# A minibinder against a bacterial GNAT domain

The target was a bacterial acetyltransferase (GNAT) domain-containing protein.

Target sequence: MLFRRNRVEYSDGVIDLIPIHIGVLNRELALGHEQIWKITIHDQKQEIGQISYRDGEGRNVYYFGHIGYHIDPLYRGKHYAYRACRLLAREIRLSGKSSVVITCDPDNEASRKTCIKLGCFFERIADVPEDIYSRFEISHTKCRYIWHVESTDER

Starting binder: MRESLRYIYERARYAIEKNVGIPFEDADVWLDGDVLEVEIGDRAYLVDADSAELLLDVTVAELRELAREAAR

A model of the two together, with the target as the first chain:
Amino acid sequence: MLFRRNRVEYSDGVIDLIPIHIGVLNRELALGHEQIWKITIHDQKQEIGQISYRDGEGRNVYYFGHIGYHIDPLYRGKHYAYRACRLLAREIRLSGKSSVVITCDPDNEASRKTCIKLGCFFERIADVPEDIYSRFEISHTKCRYIWHVESTDER
Amino acid sequence: MRESLRYIYERARYAIEKNVGIPFEDADVWLDGDVLEVEIGDRAYLVDADSAELLLDVTVAELRELAREAAR
């Protein structure tokens, strides 16, 4: 049996974050440098989702957010997105931010629950300008949650 | 040593500046197992993740063609 070990960057013993990309994926979006990790169950090879962190402060970040994530449907409801967000607290602080924006579609119940569990401040539901949703893949409305990483994740 | 994305980015920078001699600006770095896939403009570079050895220097278009052929 061939077995390759993952190059784990972060772990909480339940999930592992494995680095897969850093750079500027789409210059037109102007989201800054984007770091992407795949998410696996601790010590397993199977990808169960991905999480990204973008450090930009441009106009589009308002709607796309600093953090994006996706958990494969079979693994939802087990708090993996919450765990992944918490593991990024170090990256957020290293980039010089004490708070970041997480956005999600208003009907995305799982993501909203994740933001609530993180202790995010619900800011508003924002309409996405036509010049953004006509050019990029994004919903016409987004919930905006503010995550205050430094004050809420202190042990 | 931890395999942070920031460290991986700087390792890619070292490899490109040393072995290719071009500015490492606006680079996209993908980590796939033990290989770094570095894209700068229309060029793509495959770099050994541990040794920083340049393994391949092609266009992005050529890399995509090679990937399609490999998937078949």

All structures and binding outcomes here were predicted from models of the complex, and none was measured.

## Helix 1 and its neighbours

Let's begin with Y9S, in the binder's first helix. Its predicted outcome was a loss relative to the starting design, our initial baseline. Y9 had rested against the target's I22, and with serine the binder could no longer be placed reliably. Presumably the small hydroxyl side chain could not cover that hydrophobic surface as the ring had.

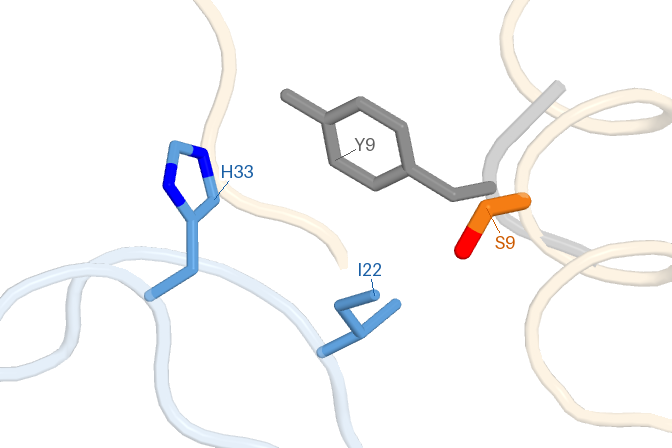
Y9S is overlaid on the earlier pose near target I22 and H33, with the old side chain gray, the new one orange and target residues blue. Here and below, any dashes link polar atoms that lie close in one sampled model; a bond that most other predictions lack is treated as absent in the text.

Carrying L5M and D28N, the next candidate formed a stronger predicted interaction than the baseline. Like leucine, M5 lay against the target's P19, H21, I22, Q35 and W37, a largely hydrophobic pocket. On the binder's strand 1, N28 kept the hydrogen bonds to target H21 and the V24 backbone, while its packing moved from H21 to G23. A flexible methionine might have fitted better, or a neutral amide might have been easier to bury, but the two effects could not be separated. Both substitutions entered the baseline.

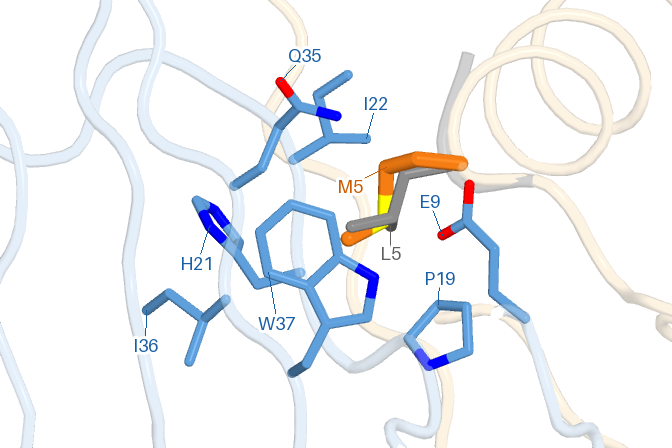
L5M is shown among target P19, H21, I22, Q35 and W37.

Taken alone, M5D was predicted to bind far less tightly than the baseline. The pocket contacts of M5 gave way to a complex with no dependable arrangement. Burying a short, charged carboxylate among rings and aliphatic groups would be costly, which probably explained the drop.

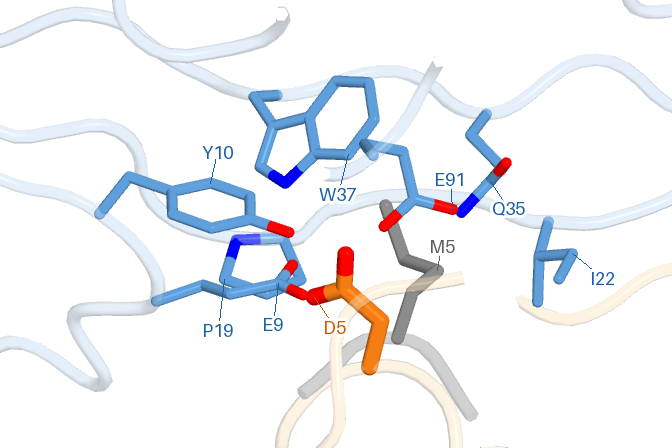
M5D is overlaid on the earlier pose beside target P19, I22, W37 and E91.

The combination E3W, S4N, I8L and N28Y came out far below the baseline in predicted binding. The binder's E3 had formed a salt bridge with target R7, S4 had only grazed target E9, I8 had leaned on P19, and N28 had hydrogen-bonded to H21 and V24. Afterwards, no trustworthy pose emerged. Bulky aromatics in place of two polar partners were plausible culprits, though neither was tested alone.

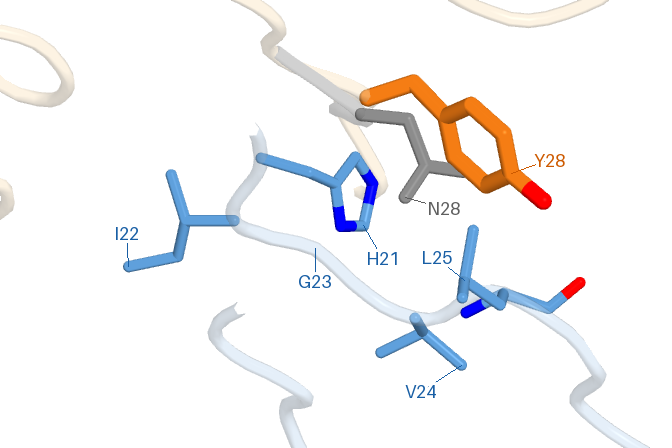
N28Y is overlaid on the earlier pose along target H21 through L25.

For E3M with L31Q, the modelled outcome was a loss. The binder's M3 still touched target R7 but could not form the salt bridge. Q31 preserved the backbone pairing with target I20 and added a hydrogen bond to the P19 backbone, while giving up leucine's packing against R7. The new polar bond apparently did not repay what was lost.

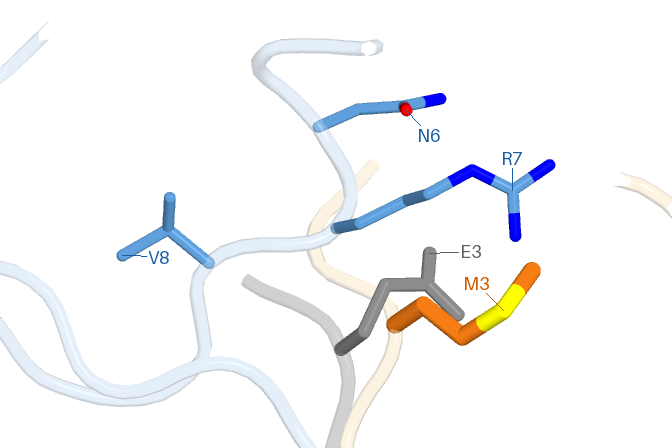
E3M is shown beside target N6, R7 and V8.

With M5P and N28D, the predicted interaction was far weaker than the baseline's. The model could not settle on a placement for the binder. Proline lacks both methionine's reach into the pocket and a backbone NH, and it can distort a helix. Since the starting design had accommodated D28, proline seemed the likelier cause.

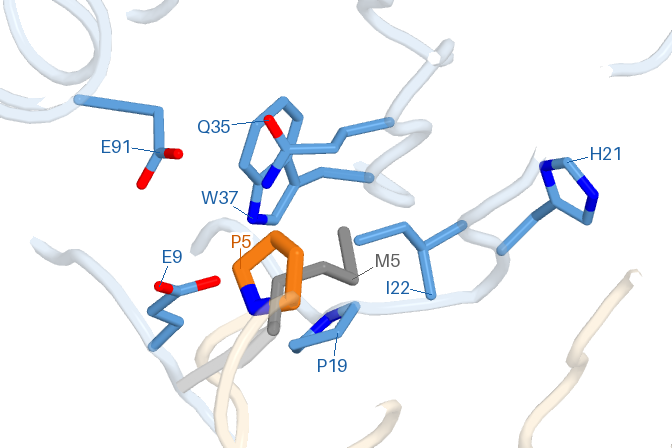
M5P is overlaid on the earlier pose near target E9, P19, I22 and W37.

## The edge of strand 1

On its own, W30Q was expected to bind far less tightly than the baseline. The binder's tryptophan had covered target H21 and L25, whereas glutamine merely brushed I20 and H21. Binder M5 also lost touch with H21, and N28 with G23. This suggested that the broad ring supported its neighbours' contacts as well as making its own.

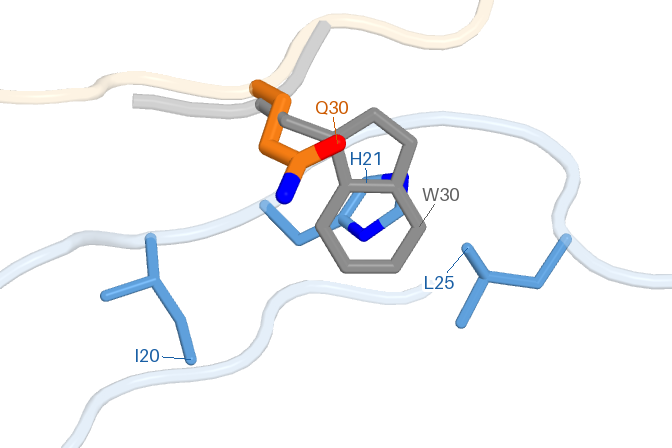
W30Q is shown with target I20, H21 and L25.

W30R together with G33S fell below the baseline in the predictions. The binder's R30 still lay against target H21 but missed L25, and S33 retained glycine's backbone hydrogen bond to target R7. Arginine's long, flat-ended side chain may have partly imitated the ring, although the accompanying serine clouded that reading.

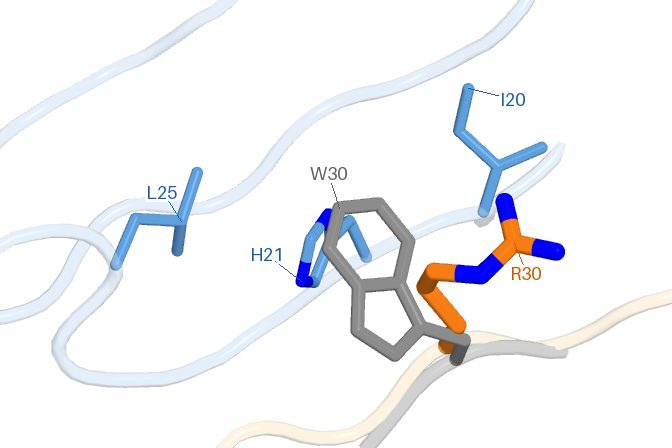
W30R is shown beside target I20, H21 and L25.

The computed outcome of L31I was an improvement. Leucine had packed against target R7, while isoleucine packed along P19, I20 and H21 and kept the backbone pairing with I20. Beta-branched residues suit strands, and this one seemed to put its hydrophobic bulk just where the two chains paired. I31 was carried forward into the baseline.

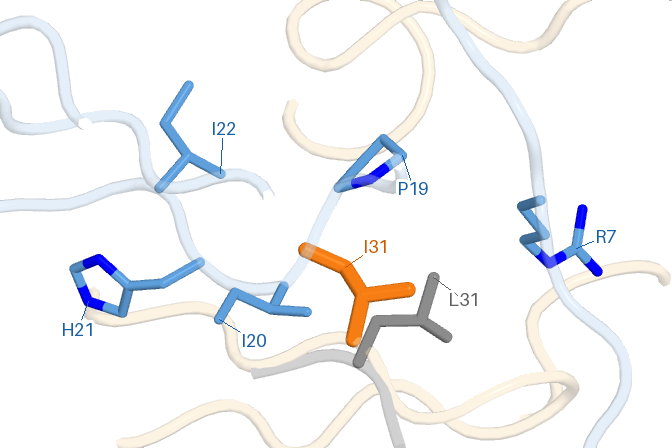
L31I is shown with target R7, P19, I20 and H21.

## Across the helix and strand

Carrying R6F and E10A, the binder roughly matched the baseline's predicted interaction. Its R6 had formed a salt bridge with target E91 and touched L94, whereas F6 packed against L94 and S95. Binder position 10 made no lasting contact either way. Added packing may have offset the missing charge pair, and the baseline stayed as it was.

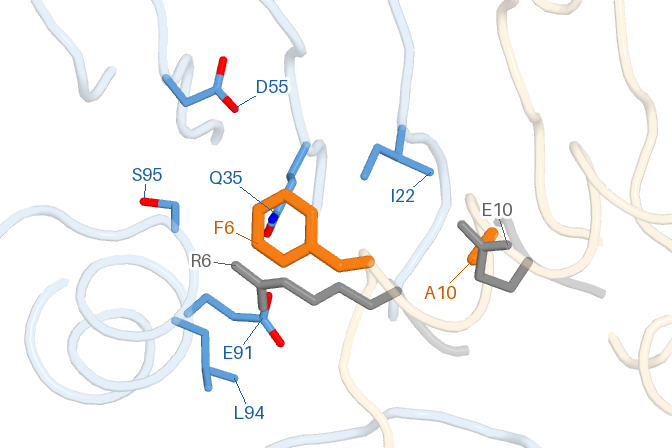
R6F and E10A are shown with nearby target residues including E91, L94 and S95.

The candidate with N28D and I31V was predicted to bind less tightly than the baseline. D28 kept its hydrogen bonds and added one to the backbone of target L25, but the shorter V31 no longer reached target H21. The binder's R6 also let go of E91 and L94. Either substitution could have been responsible, and once again an extra hydrogen bond had not ensured a gain.

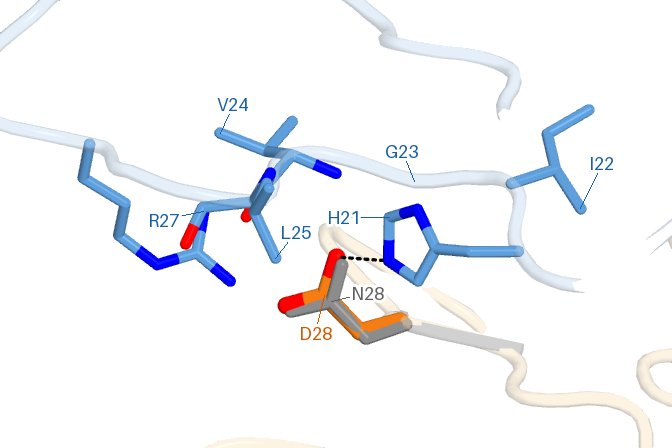
N28D is shown beside target H21, V24, L25 and R27.

R6H with N28I landed far below the baseline in modelled binding. Histidine reduced the salt bridge with target E91 to a hydrogen bond and left L94. Isoleucine still touched target H21, but its side chain could not hydrogen-bond, and the links to H21 and the V24 backbone disappeared. Binder M5 and I31 lost H21 as well, so the disturbance seemed to spread across the interface.

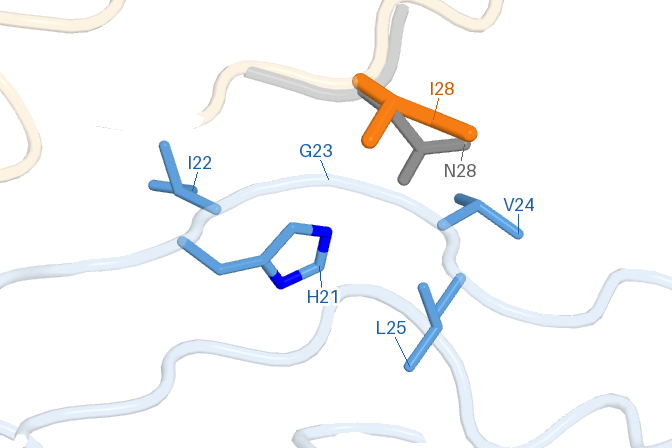
N28I is shown along target H21 through L25.

For R6F, I22T, W30Y and A49L together, the predicted outcome was an improvement. The pose shifted, and the binder's F6 now packed against target F3, with its backbone hydrogen-bonded to E91. Y30 kept a ring against target H21, though it missed L25. Neither the binder's T22 nor its L49 made a persistent contact.

Meanwhile, the binder's M1 engaged target R7 and V8, and some older contacts vanished, including that of I8 with target P19. The gain may have come from this new fit against the target's N-terminal loop, but no single substitution could claim it. All four joined the baseline.

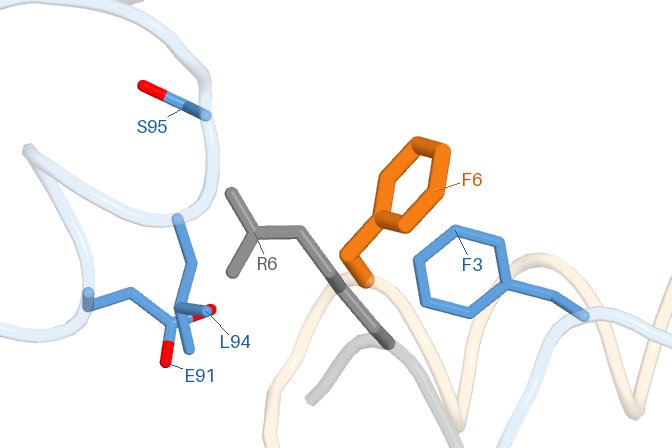
R6F is shown with target F3, E91, L94 and S95.

## Around the target's N-terminal loop

With E10A alone, the binder formed a weaker predicted interaction than the baseline. In the shifted pose, its E10 had packed against target F3, which alanine did not reach. The binder moved again, and M1 released target R7 and V8. Earlier, alongside R6F, this substitution had shown no net cost, so glutamate's value apparently depended on having F3 within reach.

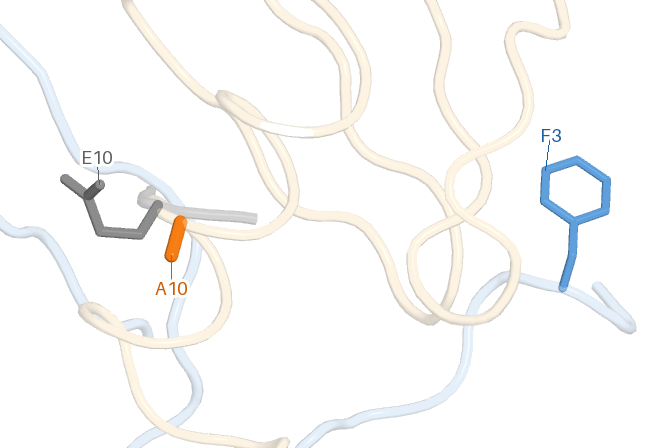
E10A is shown beside target F3.

The candidate bearing M5L, F6Y, Y9N and D26N was expected to bind far less tightly than the baseline. It yielded no convincing pose. The binder's M5 had filled the pocket, F6 had met target F3, Y9 had touched I22 and hydrogen-bonded to H33, and D26 had paired with R27. Losing the ring at position 9 echoed Y9S, and asparagine at 26 removed a charge pair, but the blame could not be apportioned.

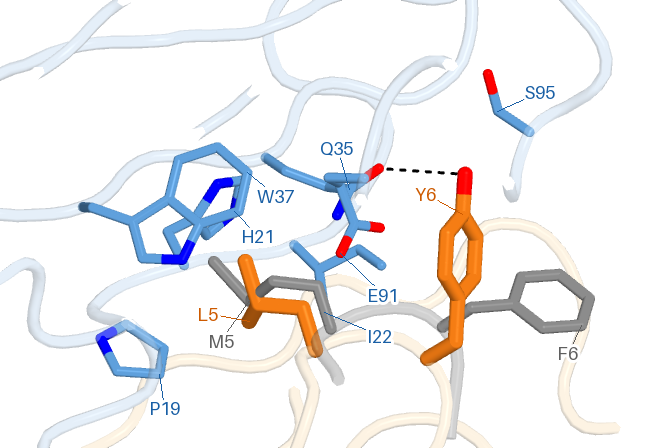
M5L and F6Y are shown with target P19, H21, I22, W37 and E91.

M5L, D26E, N28D and Y30W placed the binder far below the baseline in predicted binding. E26 kept the salt bridge to target R27, D28 kept its hydrogen bonds, and W30 regained L25. However, L5 lacked methionine's contacts with target H21, I36 and E91, and as the pose moved, binder M1 left R7 and V8. Three of these substitutions restored starting residues, which hinted that even conservative changes could upset the newer arrangement.

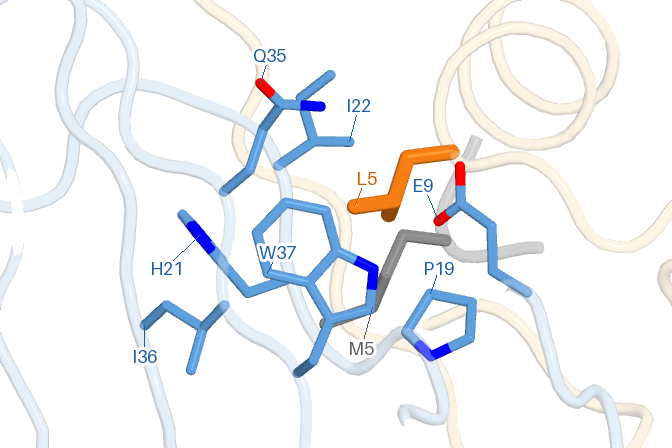
M5L is shown among target P19, H21, I22, I36 and W37.

The modelled outcome of A67K, in the binder's second helix, was a loss. Neither alanine nor lysine made a steady contact with the target. The pose nevertheless shifted, with binder D34 and D50 forming salt bridges to target R7 while M1 lost R7 and V8. The contacts did not explain how so remote a substitution had this effect.

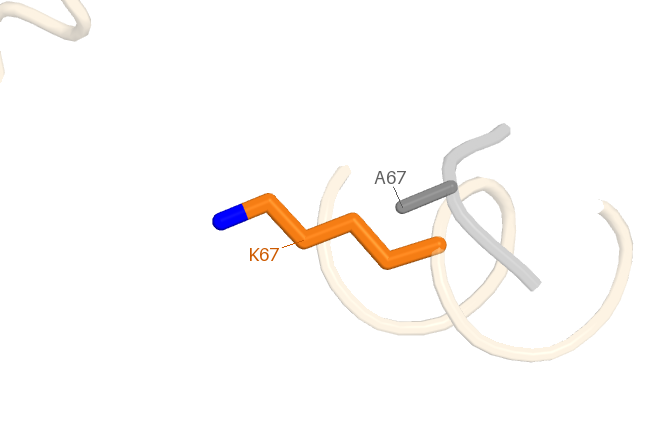
A67K is shown with no target residue close enough to be drawn.

## What the target asked of a binder

The best design overall carried L5M, R6F, I22T, D28N, W30Y, L31I and A49L. It was predicted to bind far better than the start, with a confidently modelled interface.

Final binder: MRESMFYIYERARYAIEKNVGTPFEDANVYIDGDVLEVEIGDRAYLVDLDSAELLLDVTVAELRELAREAAR

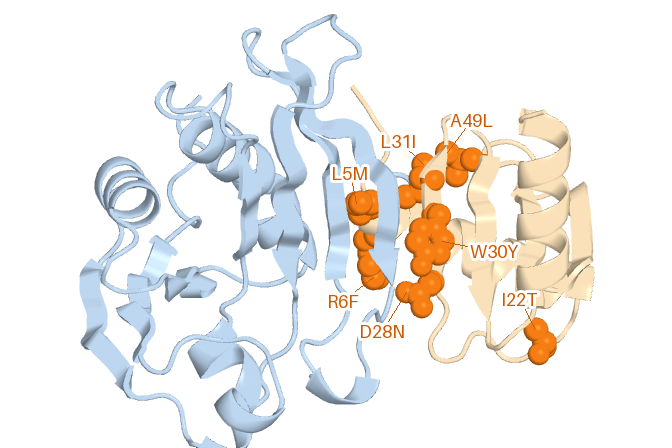
The final complex is shown with the target pale blue, the binder pale orange and side chains that differ from the start as orange spheres.

So what did the predictions favor? In the binder's helix 1, they favored methionine at position 5, in the pocket around target P19, I22 and W37, and tyrosine at 9 against I22. F6 and E10 both met target F3 in the best pose, although phenylalanine's benefit was never isolated.

Along strand 1, they favored backbone pairing of binder positions 29 and 31 with target I22 and I20. The preferred side chains were a small hydrogen-bonding one at 28, asparagine in the best design, an aromatic at 30 over target H21, and isoleucine at 31. At the margins, the binder's acidic E3 and D26 faced target arginines, and its N-terminus lay along the target's N-terminal loop.

The predictions argued against aspartate or proline at binder position 5, small polar residues at 9 and non-aromatic ones at 30. Less directly, they discouraged bulky or hydrophobic residues at 28, and changes that pulled the binder's M1 away from target R7 and V8.